The target was a DUF4298 domain-containing protein from Pasteurellaceae, with this sequence: MQLKIQCMQDSYDKLLKILPLLIKDPSRLTEAKQLVQQLDEFYQSSEWLELYDRSEEFNIDTRGNYSVLSEDAIWNVLSEFDRLTSISKRDV

The starting antibody Fv, its heavy chain (HC) and light chain (LC) each numbered sequentially, was: VH: QVQLQESGAEVMKPGASVKISCKATGYDITGYGLEWVKQRPGHGLEWIGEIALQFGSIYYNEKFKGKATFTADTSSNTAYMQLSSLTSEDSAVYYCARFSKSDDYWGQGTTLTVSS VL: DIELTQSPATLSVTPGDSVSLSCRASQSVGSSLHWYQQKSHESPRLLIKYESTRASGIPSRFSGSGSGTDFTLSINSVETEDFGMYFCQQLNDVVFTFGGGTKLEIK

Here is the predicted structure of the unmutated complex.
Amino acid sequence: MQLKIQCMQDSYDKLLKILPLLIKDPSRLTEAKQLVQQLDEFYQSSEWLELYDRSEEFNIDTRGNYSVLSEDAIWNVLSEFDRLTSISKRDV
Amino acid sequence: QVQLQESGAEVMKPGASVKISCKATGYDITGYGLEWVKQRPGHGLEWIGEIALQFGSIYYNEKFKGKATFTADTSSNTAYMQLSSLTSEDSAVYYCARFSKSDDYWGQGTTLTVSS
Amino acid sequence: DIELTQSPATLSVTPGDSVSLSCRASQSVGSSLHWYQQKSHESPRLLIKYESTRASGIPSRFSGSGSGTDFTLSINSVETEDFGMYFCQQLNDVVFTFGGGTKLEIK
């Protein structure tokens, strides 16, 4: 359980690093989409809700970022991804 | 308790500039996007734009580019919107808002009156 | 920009009536359509998020339905506290937009 949460946190942290690069470097889009899909599947799962309710039981290394078990961290990053890709659709 | 507290009502002359503040309590503004919305009688609600401090992003509705400028002071947990070159069409109530998955939070609104 | 057209502009009803408010989008917004109530001299209050999900503390007499371009807010057995303005909002595009509103008023 804790290892799975840390894997999701690592994916979230990586997506945060990739997002500012997407407008200038569209080659990162495939990687970003894979991370988004992984995080979205986790966030939509009943497992996420259970882990959220028990979030204080876990010791996750967030590396200074928001936790994927916070209420809106995943929602916020997915929302930003959607906005960035909507801008890109007009140009590609 | 998440709350957004806006600055008080303003009466301004055409051509002036105004800066409206939105102080957040109960959360860190660096974790969420903050929206600005204009409301005029007969014109409904218009989205002005968003400042998303977590991602270093600012998005303006094209209609308000050059009119509105967003800034923030993270040490005071306060966002700002400056409106420049005021005209009577800028007379409105201005809201700051935070959208999230389950709930939204809105400031109480700032009434701006632009008159000679 | 995505236009949201609300109808009717005004509904005059008696408390206890059931009503439906319409919001139509100029292009698909998927499920990213939200409903707000605004009473006189107050800030907007979220009623429904993502077409059908009630916000915290919203009574079950409020319900939302629809998808894509056609959405409905239903109020089953209107209470006196429900009179005011109702707006739809879309968050599916770079530019967020609101409908023009429906005024729910006492007959």
């Amino acid at each position: 359980m804790q290892l799975k949460i840390q894997c999701m946190q690592d994916s979230y942290d990586k997506l945060l690093k990739i997002l500012p690069l997407l407008i200038k470097d569209p080659s990162r889009l495939t990687e970003a989409k894979q991370l988004v899909q992984q995080l979205d599947e986790f966030y939509q799962s009943s497992e996420w809700l259970e882990l959220y309710d028990r979030s204080e039981e876990f010791n996750i290394d967030t590396r200074g970022n928001y936790s994927v078990l916070s209420e809106d961290a995943i929602w916020n990053v997915l929302s930003e991804f959607d906005r960035l890709t909507s801008i890109s659709k007009r140009d590609v | 308790q998440v709350q957004l507290q806006e600055s008080g009502a303003e009466v301004m002359k055409p051509g002036a500039s105004v800066k409206i503040s939105c102080k957040a309590t109960g959360y860190d503004i660096t974790g969420y996007g903050l929206e600005w919305v204009k409301q005029r009688p007969g014109h409904g609600l218009e989205w002005i734009g968003e400042i998303a401090l977590q991602f270093g992003s600012i998005y303006y509705n094209e209609k308000f580019k050059g009119k509105a400028t967003f800034t923030a002071d993270t040490s005071s947990n306060t966002a700002y919107m400056q409106l420049s070159s005021l005209t009577s069409e800028d007379s409105a109530v201005y809201y700051c808002a935070r959208f999230s998955k389950s709930d939204d939070y809105w400031g109480q609104g700032t009434t701006l009156t632009v008159s000679s | 920009d995505i236009e949201l057209t609300q109808s009717p502009a005004t509904l005059s009803v008696t408390p206890g009536d059931s009503v439906s408010l319409s919001c139509r989008a100029s292009q698909s917004v998927g499920s990213s359509l939200h409903w707000y109530q605004q009473k006189s001299h107050e800030s907007p209050r979220l009623l429904i998020k993502y077409e059908s999900t009630r916000a915290s503390g919203i009574p079950s007499r409020f319900s939302g339905s629809g998808s894509g371009t056609d959405f409905t807010l239903s109020i089953n057995s209107v209470e006196t506290e429900d009179f005011g303005m109702y707006f739809c909002q879309q968050l599916n595009d770079v530019v967020f937009t609101f409908g023009g509103g429906t005024k729910l008023e006492i007959k």

Nothing was tested at the bench, and all structures and effects on binding were a model's predictions.

The mutant HC Gly33→Ile was predicted to bind more tightly than the starting design and became the reference, the design on which further substitutions were made. Glycine at this CDR-H1 position had no persistent contact, whereas isoleucine rested its branched side chain against target Asn76. CDR-H3 also gained interactions: HC Arg98 formed a salt bridge with target Glu71, and HC Ser100 and HC Lys101 hydrogen-bonded to target Asp72 and the Tyr43 backbone, respectively. These gains apparently outweighed losses that included the hydrogen bond from HC Tyr32 to target Asp72.

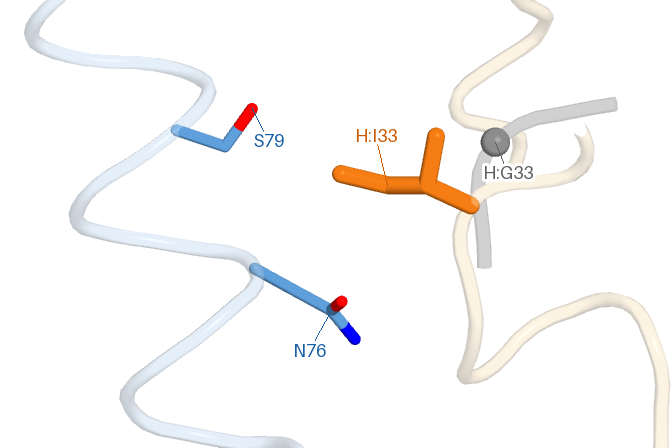
HC Gly33→Ile, with the old residue in gray, the new in orange, and target Asn76 and Ser79 in blue. Each close-up shows one of several predicted models, with close polar atoms joined by dashes; the text follows the consensus of the predictions, so the two can differ.

HC Tyr59→Trp came out level in the prediction, and the reference stood. Both aromatic residues at this CDR-H2 position hydrogen-bonded to target Glu80 and lay against Arg83, while the indole exchanged packing on target Glu80 for packing on Leu84. Either ring seemed able to supply a flat face and a hydrogen-bond donor.

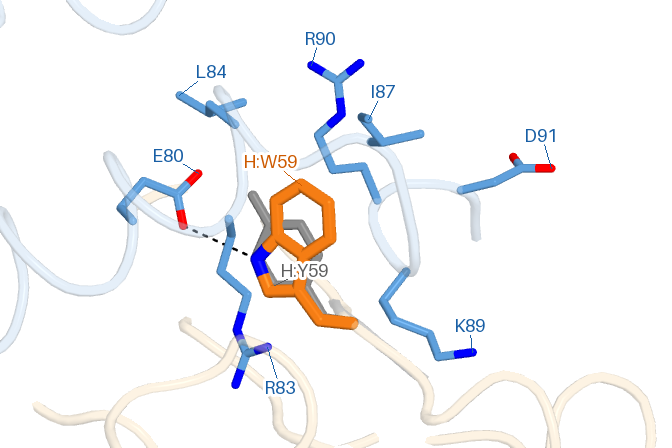
HC Tyr59→Trp beside target Glu80, Arg83, Leu84 and Ile87.

The calculation strongly disfavored HC Gly31→Pro/HC Ser100→Tyr/LC Val94→Thr, which was dropped. Proline, which has no amide hydrogen, packed against target Tyr66, but the hydrogen bonds to that residue from the HC 31 backbone and HC Thr30 disappeared. The new tyrosine kept a hydrogen bond to target Glu71 and lost the one to Asp72, while threonine gave up valine's contact with target Ser86. The penalty could not be assigned to any one substitution.

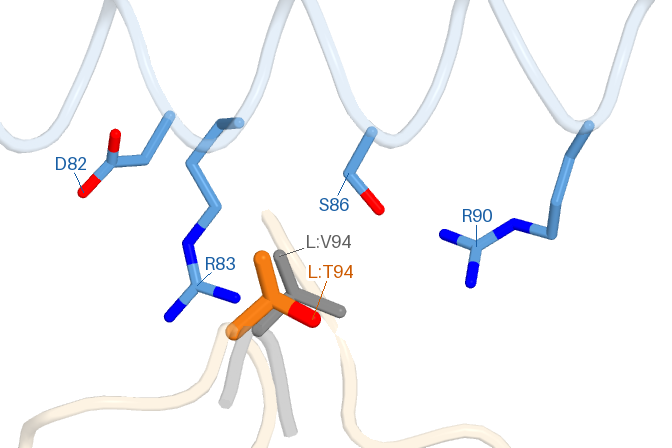
LC Val94→Thr with target Asp82, Arg83, Ser86 and Arg90.

LC Ser32→Tyr came out ahead in the prediction and became the reference. Serine in this part of CDR-L1 had made no lasting contact. Tyrosine lay against target Lys89 and hydrogen-bonded to the backbone of Arg90, and CDR-H3 added contacts with target Glu71 and Asp72. The benefit may have come from the longer reach, from better seating of the heavy chain, or both.

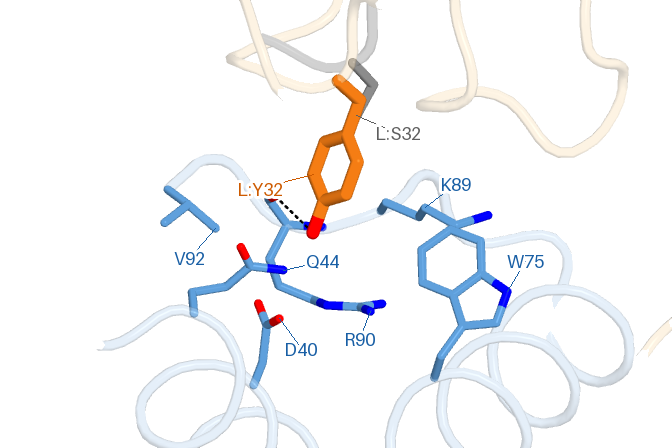
LC Ser32→Tyr near target Trp75, Lys89 and Arg90.

With HC Lys101→Arg, the antibody was predicted to bind more weakly, so lysine stayed. Lysine had packed against target Tyr43 and Trp48 and hydrogen-bonded to the Tyr43 backbone. Arginine extended these contacts to target Leu49 and the backbone of Gln44 and Ser45, but its own main chain no longer bonded to target Asp72. That loss may have mattered more than the added contacts.

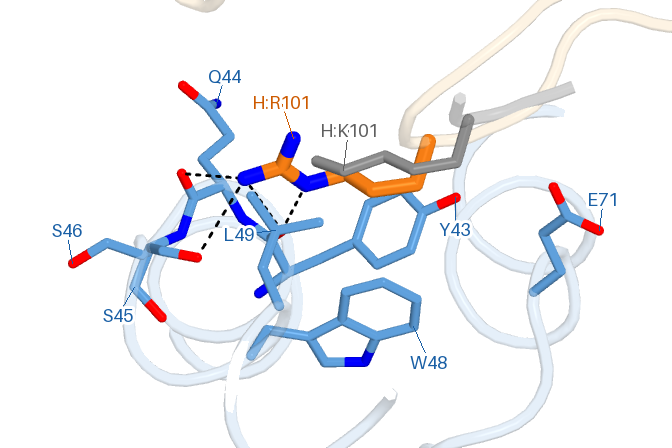
HC Lys101→Arg among target Tyr43, Gln44, Ser45, Trp48 and Leu49.

HC Tyr59→Ile/HC Lys101→Ser/LC Asn92→Gly fell far behind in the prediction and was discarded. The original residues had held separate patches of the target: Glu80 and Arg83 for tyrosine, Tyr43, Trp48 and Asp72 for lysine, and the Lys89 backbone for asparagine. The mutant could not be placed reliably, so its contacts were unknown. Weakening several anchors at once was a plausible cause.

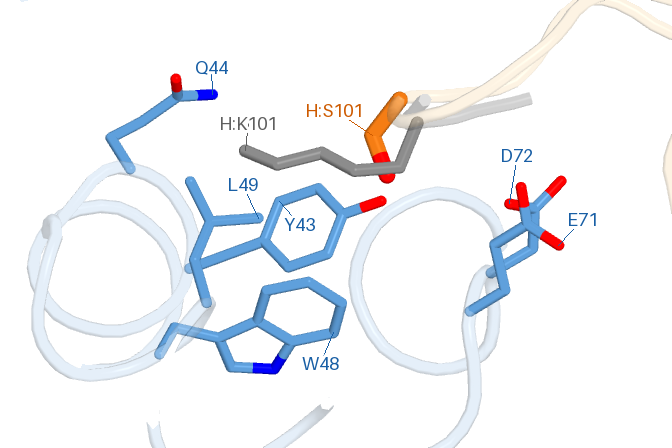
HC Lys101→Ser, overlaid on the reference pose, with target Tyr43, Trp48, Glu71 and Asp72.

HC Gly31→Glu/HC Tyr32→Arg/HC Tyr59→Asp was predicted to bind much more weakly and was not kept. No dependable binding geometry emerged. In the reference, the glycine backbone had bonded to target Asn76, HC Tyr32 had rested on target Asp72, and HC Tyr59 had engaged target Glu80 and Arg83. Removing both rings and introducing carboxylates near an acidic surface could have been costly.

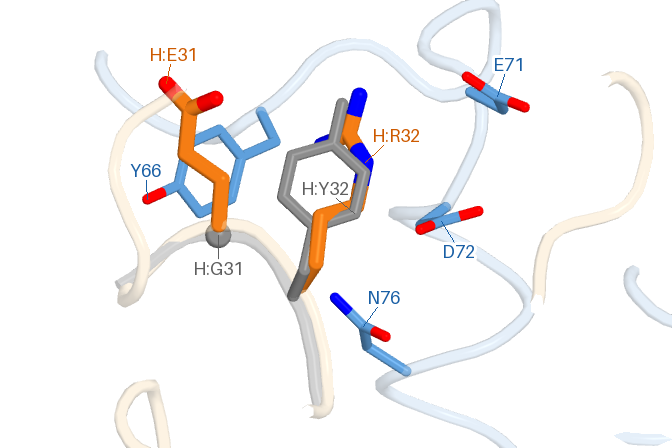
HC Gly31→Glu/HC Tyr32→Arg with target Tyr66, Glu71, Asp72 and Asn76.

The substitution HC Ser100→Gly was heavily disfavored by the calculation, and serine was retained. Serine had packed against target Glu71 and hydrogen-bonded to Asp72, whereas glycine only grazed Asp72 and Trp75. A small hydroxyl group suits a neighboring carboxylate, and its removal probably cost that interaction while also loosening CDR-H3.

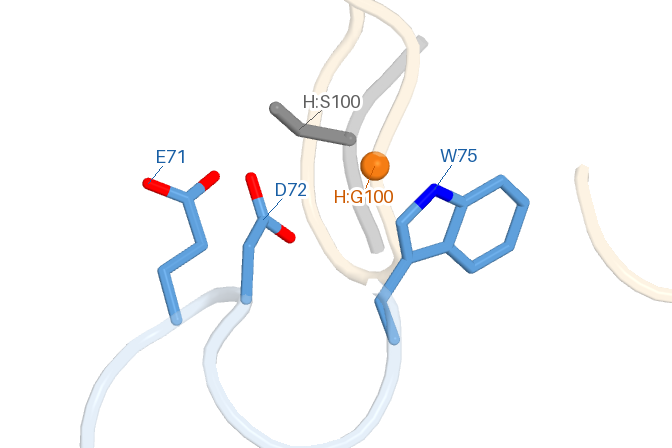
HC Ser100→Gly beside target Glu71, Asp72 and Trp75.

HC Lys101→Arg/HC Ser102→Phe/LC Val94→Leu was favored by the calculation, and all three substitutions entered the reference. Where serine had only hydrogen-bonded to target Glu71, phenylalanine lay against Trp48, Leu49, Tyr52 and Glu71 and bonded to Glu71 through its backbone. This largely hydrophobic patch was a natural partner for an aromatic ring. Arginine here preserved the main-chain bond to target Asp72, and leucine in CDR-L3 extended its packing from target Ser86 to Asp82 and Arg83. This mutant alone could not apportion the gain.

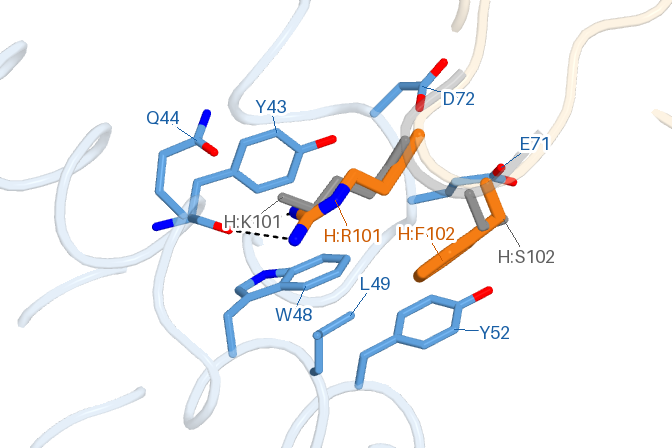
HC Lys101→Arg/HC Ser102→Phe with target Tyr43, Trp48, Leu49, Tyr52, Glu71 and Asp72.

LC Tyr32→Gln left predicted binding essentially unchanged and was not adopted. Tyrosine had been resting against target Trp75 and Lys89, and glutamine found no stable partner. The contacts did not explain this tolerance, given tyrosine's earlier advantage over serine, although the remodeled CDR-H3 and CDR-L3 may have made the ring less important.

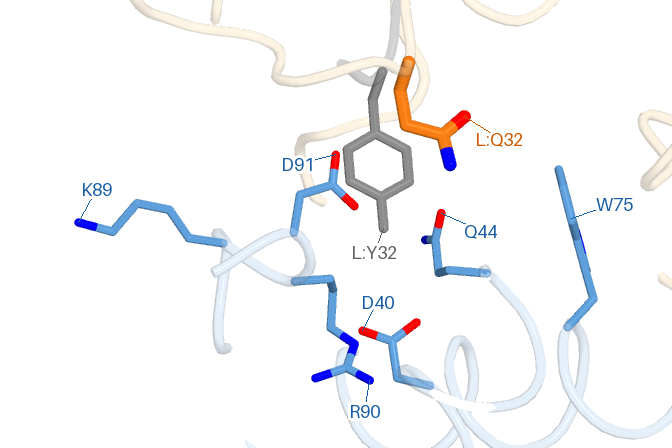
LC Tyr32→Gln near target Trp75, Lys89 and Arg90.

The calculation was indifferent to LC Phe96→Val, so the reference kept phenylalanine. By this stage the CDR-L3 ring only brushed target Arg83 and Lys89, and valine made no regular contact. There was apparently little to lose by shortening it.

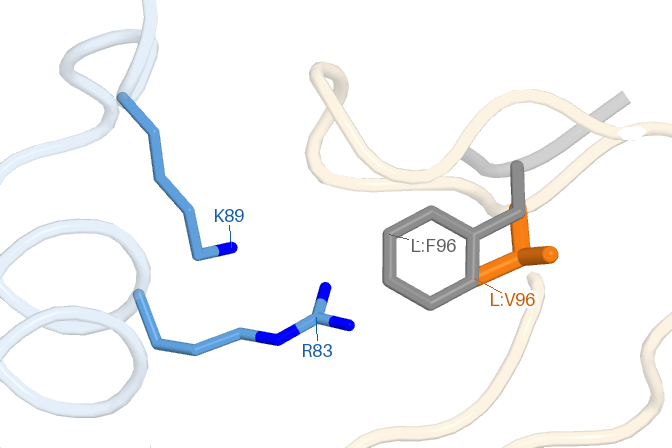
LC Phe96→Val with target Arg83 and Lys89.

HC Ser100→Gly, now made beside HC Arg101 and HC Phe102, came out behind in the prediction and was rejected. The hydrogen bond to target Asp72 and the packing on Glu71 again vanished. HC Phe102 also lost its backbone bond to target Glu71, and the salt bridge from HC Arg98 moved from target Glu71 to Asp72. Serine thus appeared to help align the loop with this acidic pair.

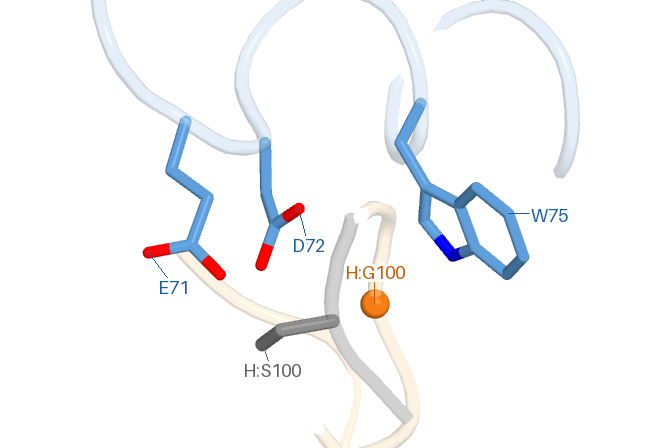
HC Ser100→Gly and the nearby target residues Glu71, Asp72 and Trp75.

The reversion HC Phe102→Ser was predicted to bind more weakly, and phenylalanine remained. Serine made only glancing contact with target Leu49 and Glu71 and no longer reached Trp48 or Tyr52. HC Arg101 also lost its main-chain bond to target Asp72, as in the earlier mutant that paired arginine with serine. This single substitution isolated a contribution from the ring, which probably both covered the hydrophobic patch and positioned its neighbor.

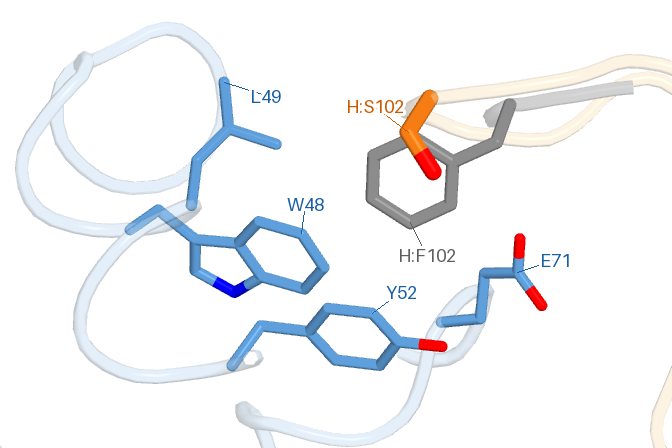
HC Phe102→Ser facing target Trp48, Leu49, Tyr52 and Glu71.

LC Gly30→Met was predicted to bind about as tightly as the reference, which was left unchanged. Glycine had no consistent contact, and methionine reached from CDR-L1 to target Arg90. Contact between two flexible side chains may have returned too little to pay for ordering them.

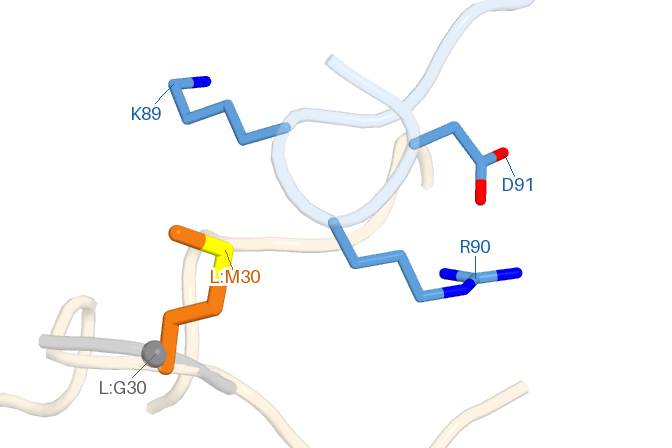
LC Gly30→Met beside target Lys89, Arg90 and Asp91.

HC Phe99→Tyr/HC Phe102→Tyr/LC Leu94→Val came out far behind in the prediction and was set aside. HC Tyr99 made fuller contact with target Trp75, but HC Tyr102 kept only target Leu49 and Tyr52, losing Trp48 and Glu71. Valine traded packing on target Asp82 and Arg83 for Arg90, and HC Arg101 lost its bond to target Asp72. An added hydroxyl may have fitted the hydrophobic patch poorly, though the three effects were not separated.

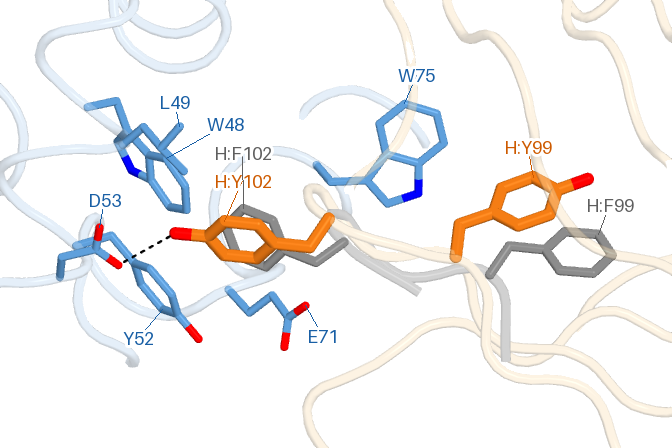
HC Phe99→Tyr/HC Phe102→Tyr with target Trp48, Leu49, Tyr52, Glu71 and Trp75.

The mutant HC Tyr32→Asp/HC Arg101→Tyr/LC Tyr50→Asn was disfavored by the calculation and was not carried forward. Aspartate put a negative charge close to target Asp72, where a ring had packed. HC Tyr101 preserved arginine's packing but not its hydrogen bond to the target Tyr43 backbone, and HC Phe102 slipped off target Trp48. Asparagine lost only a marginal contact with target Trp75. Charge repulsion was a likely contributor, but it was not tested alone.

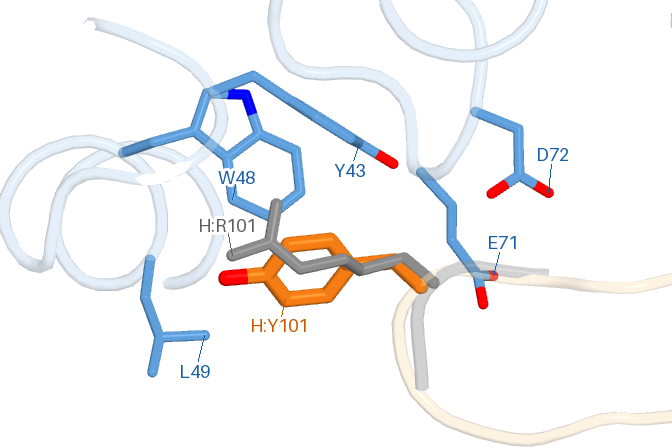
HC Arg101→Tyr among target Tyr43, Trp48, Leu49, Glu71 and Asp72.

The best design overall carried HC Gly33→Ile/HC Lys101→Arg/HC Ser102→Phe/LC Ser32→Tyr/LC Val94→Leu. It had a confidently modeled interface and was predicted to bind much more tightly than the starting antibody. Its sequence was: VH: QVQLQESGAEVMKPGASVKISCKATGYDITGYILEWVKQRPGHGLEWIGEIALQFGSIYYNEKFKGKATFTADTSSNTAYMQLSSLTSEDSAVYYCARFSRFDDYWGQGTTLTVSS VL: DIELTQSPATLSVTPGDSVSLSCRASQSVGSYLHWYQQKSHESPRLLIKYESTRASGIPSRFSGSGSGTDFTLSINSVETEDFGMYFCQQLNDLVFTFGGGTKLEIK

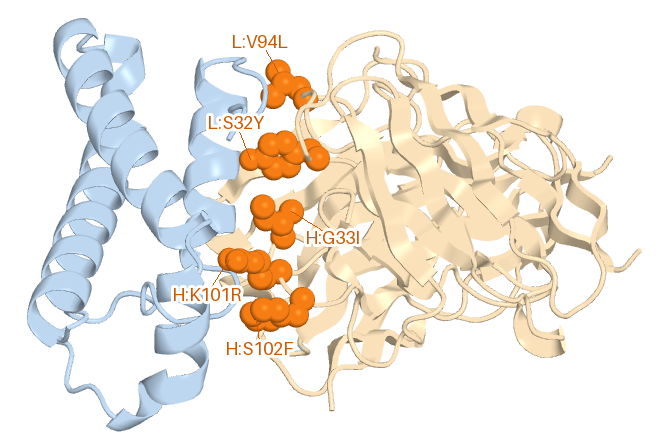
The whole final complex, with the target in pale blue, the binder in pale orange and the substituted side chains as orange spheres.

The predictions favored a binder whose CDR-H3 engaged both the target's acidic Glu71–Asp72 pair and the adjoining hydrophobic patch. That meant a small hydrogen-bonding serine at HC 100 and phenylalanine at HC 102, supported by the HC Arg98 salt bridge. A long basic side chain at HC 101 suited target Tyr43 and Trp48, with arginine favored only alongside HC Phe102. Isoleucine at HC 33 supplied packing on target Asn76.

Around this core, HC Phe55, which was never varied, covered target Leu16 and Val77, and HC 59 accepted either tyrosine or tryptophan as an aromatic donor to target Glu80. LC Leu94 packed near target Arg83, though its own contribution was not isolated, while LC 30, LC 96 and eventually LC 32 tolerated the substitutions tried. The calculations argued against glycine at HC 100 and against removing the HC 102 ring. Less directly, they argued against placing carboxylates near target Asp72 or Glu80 and against trimming several anchors together.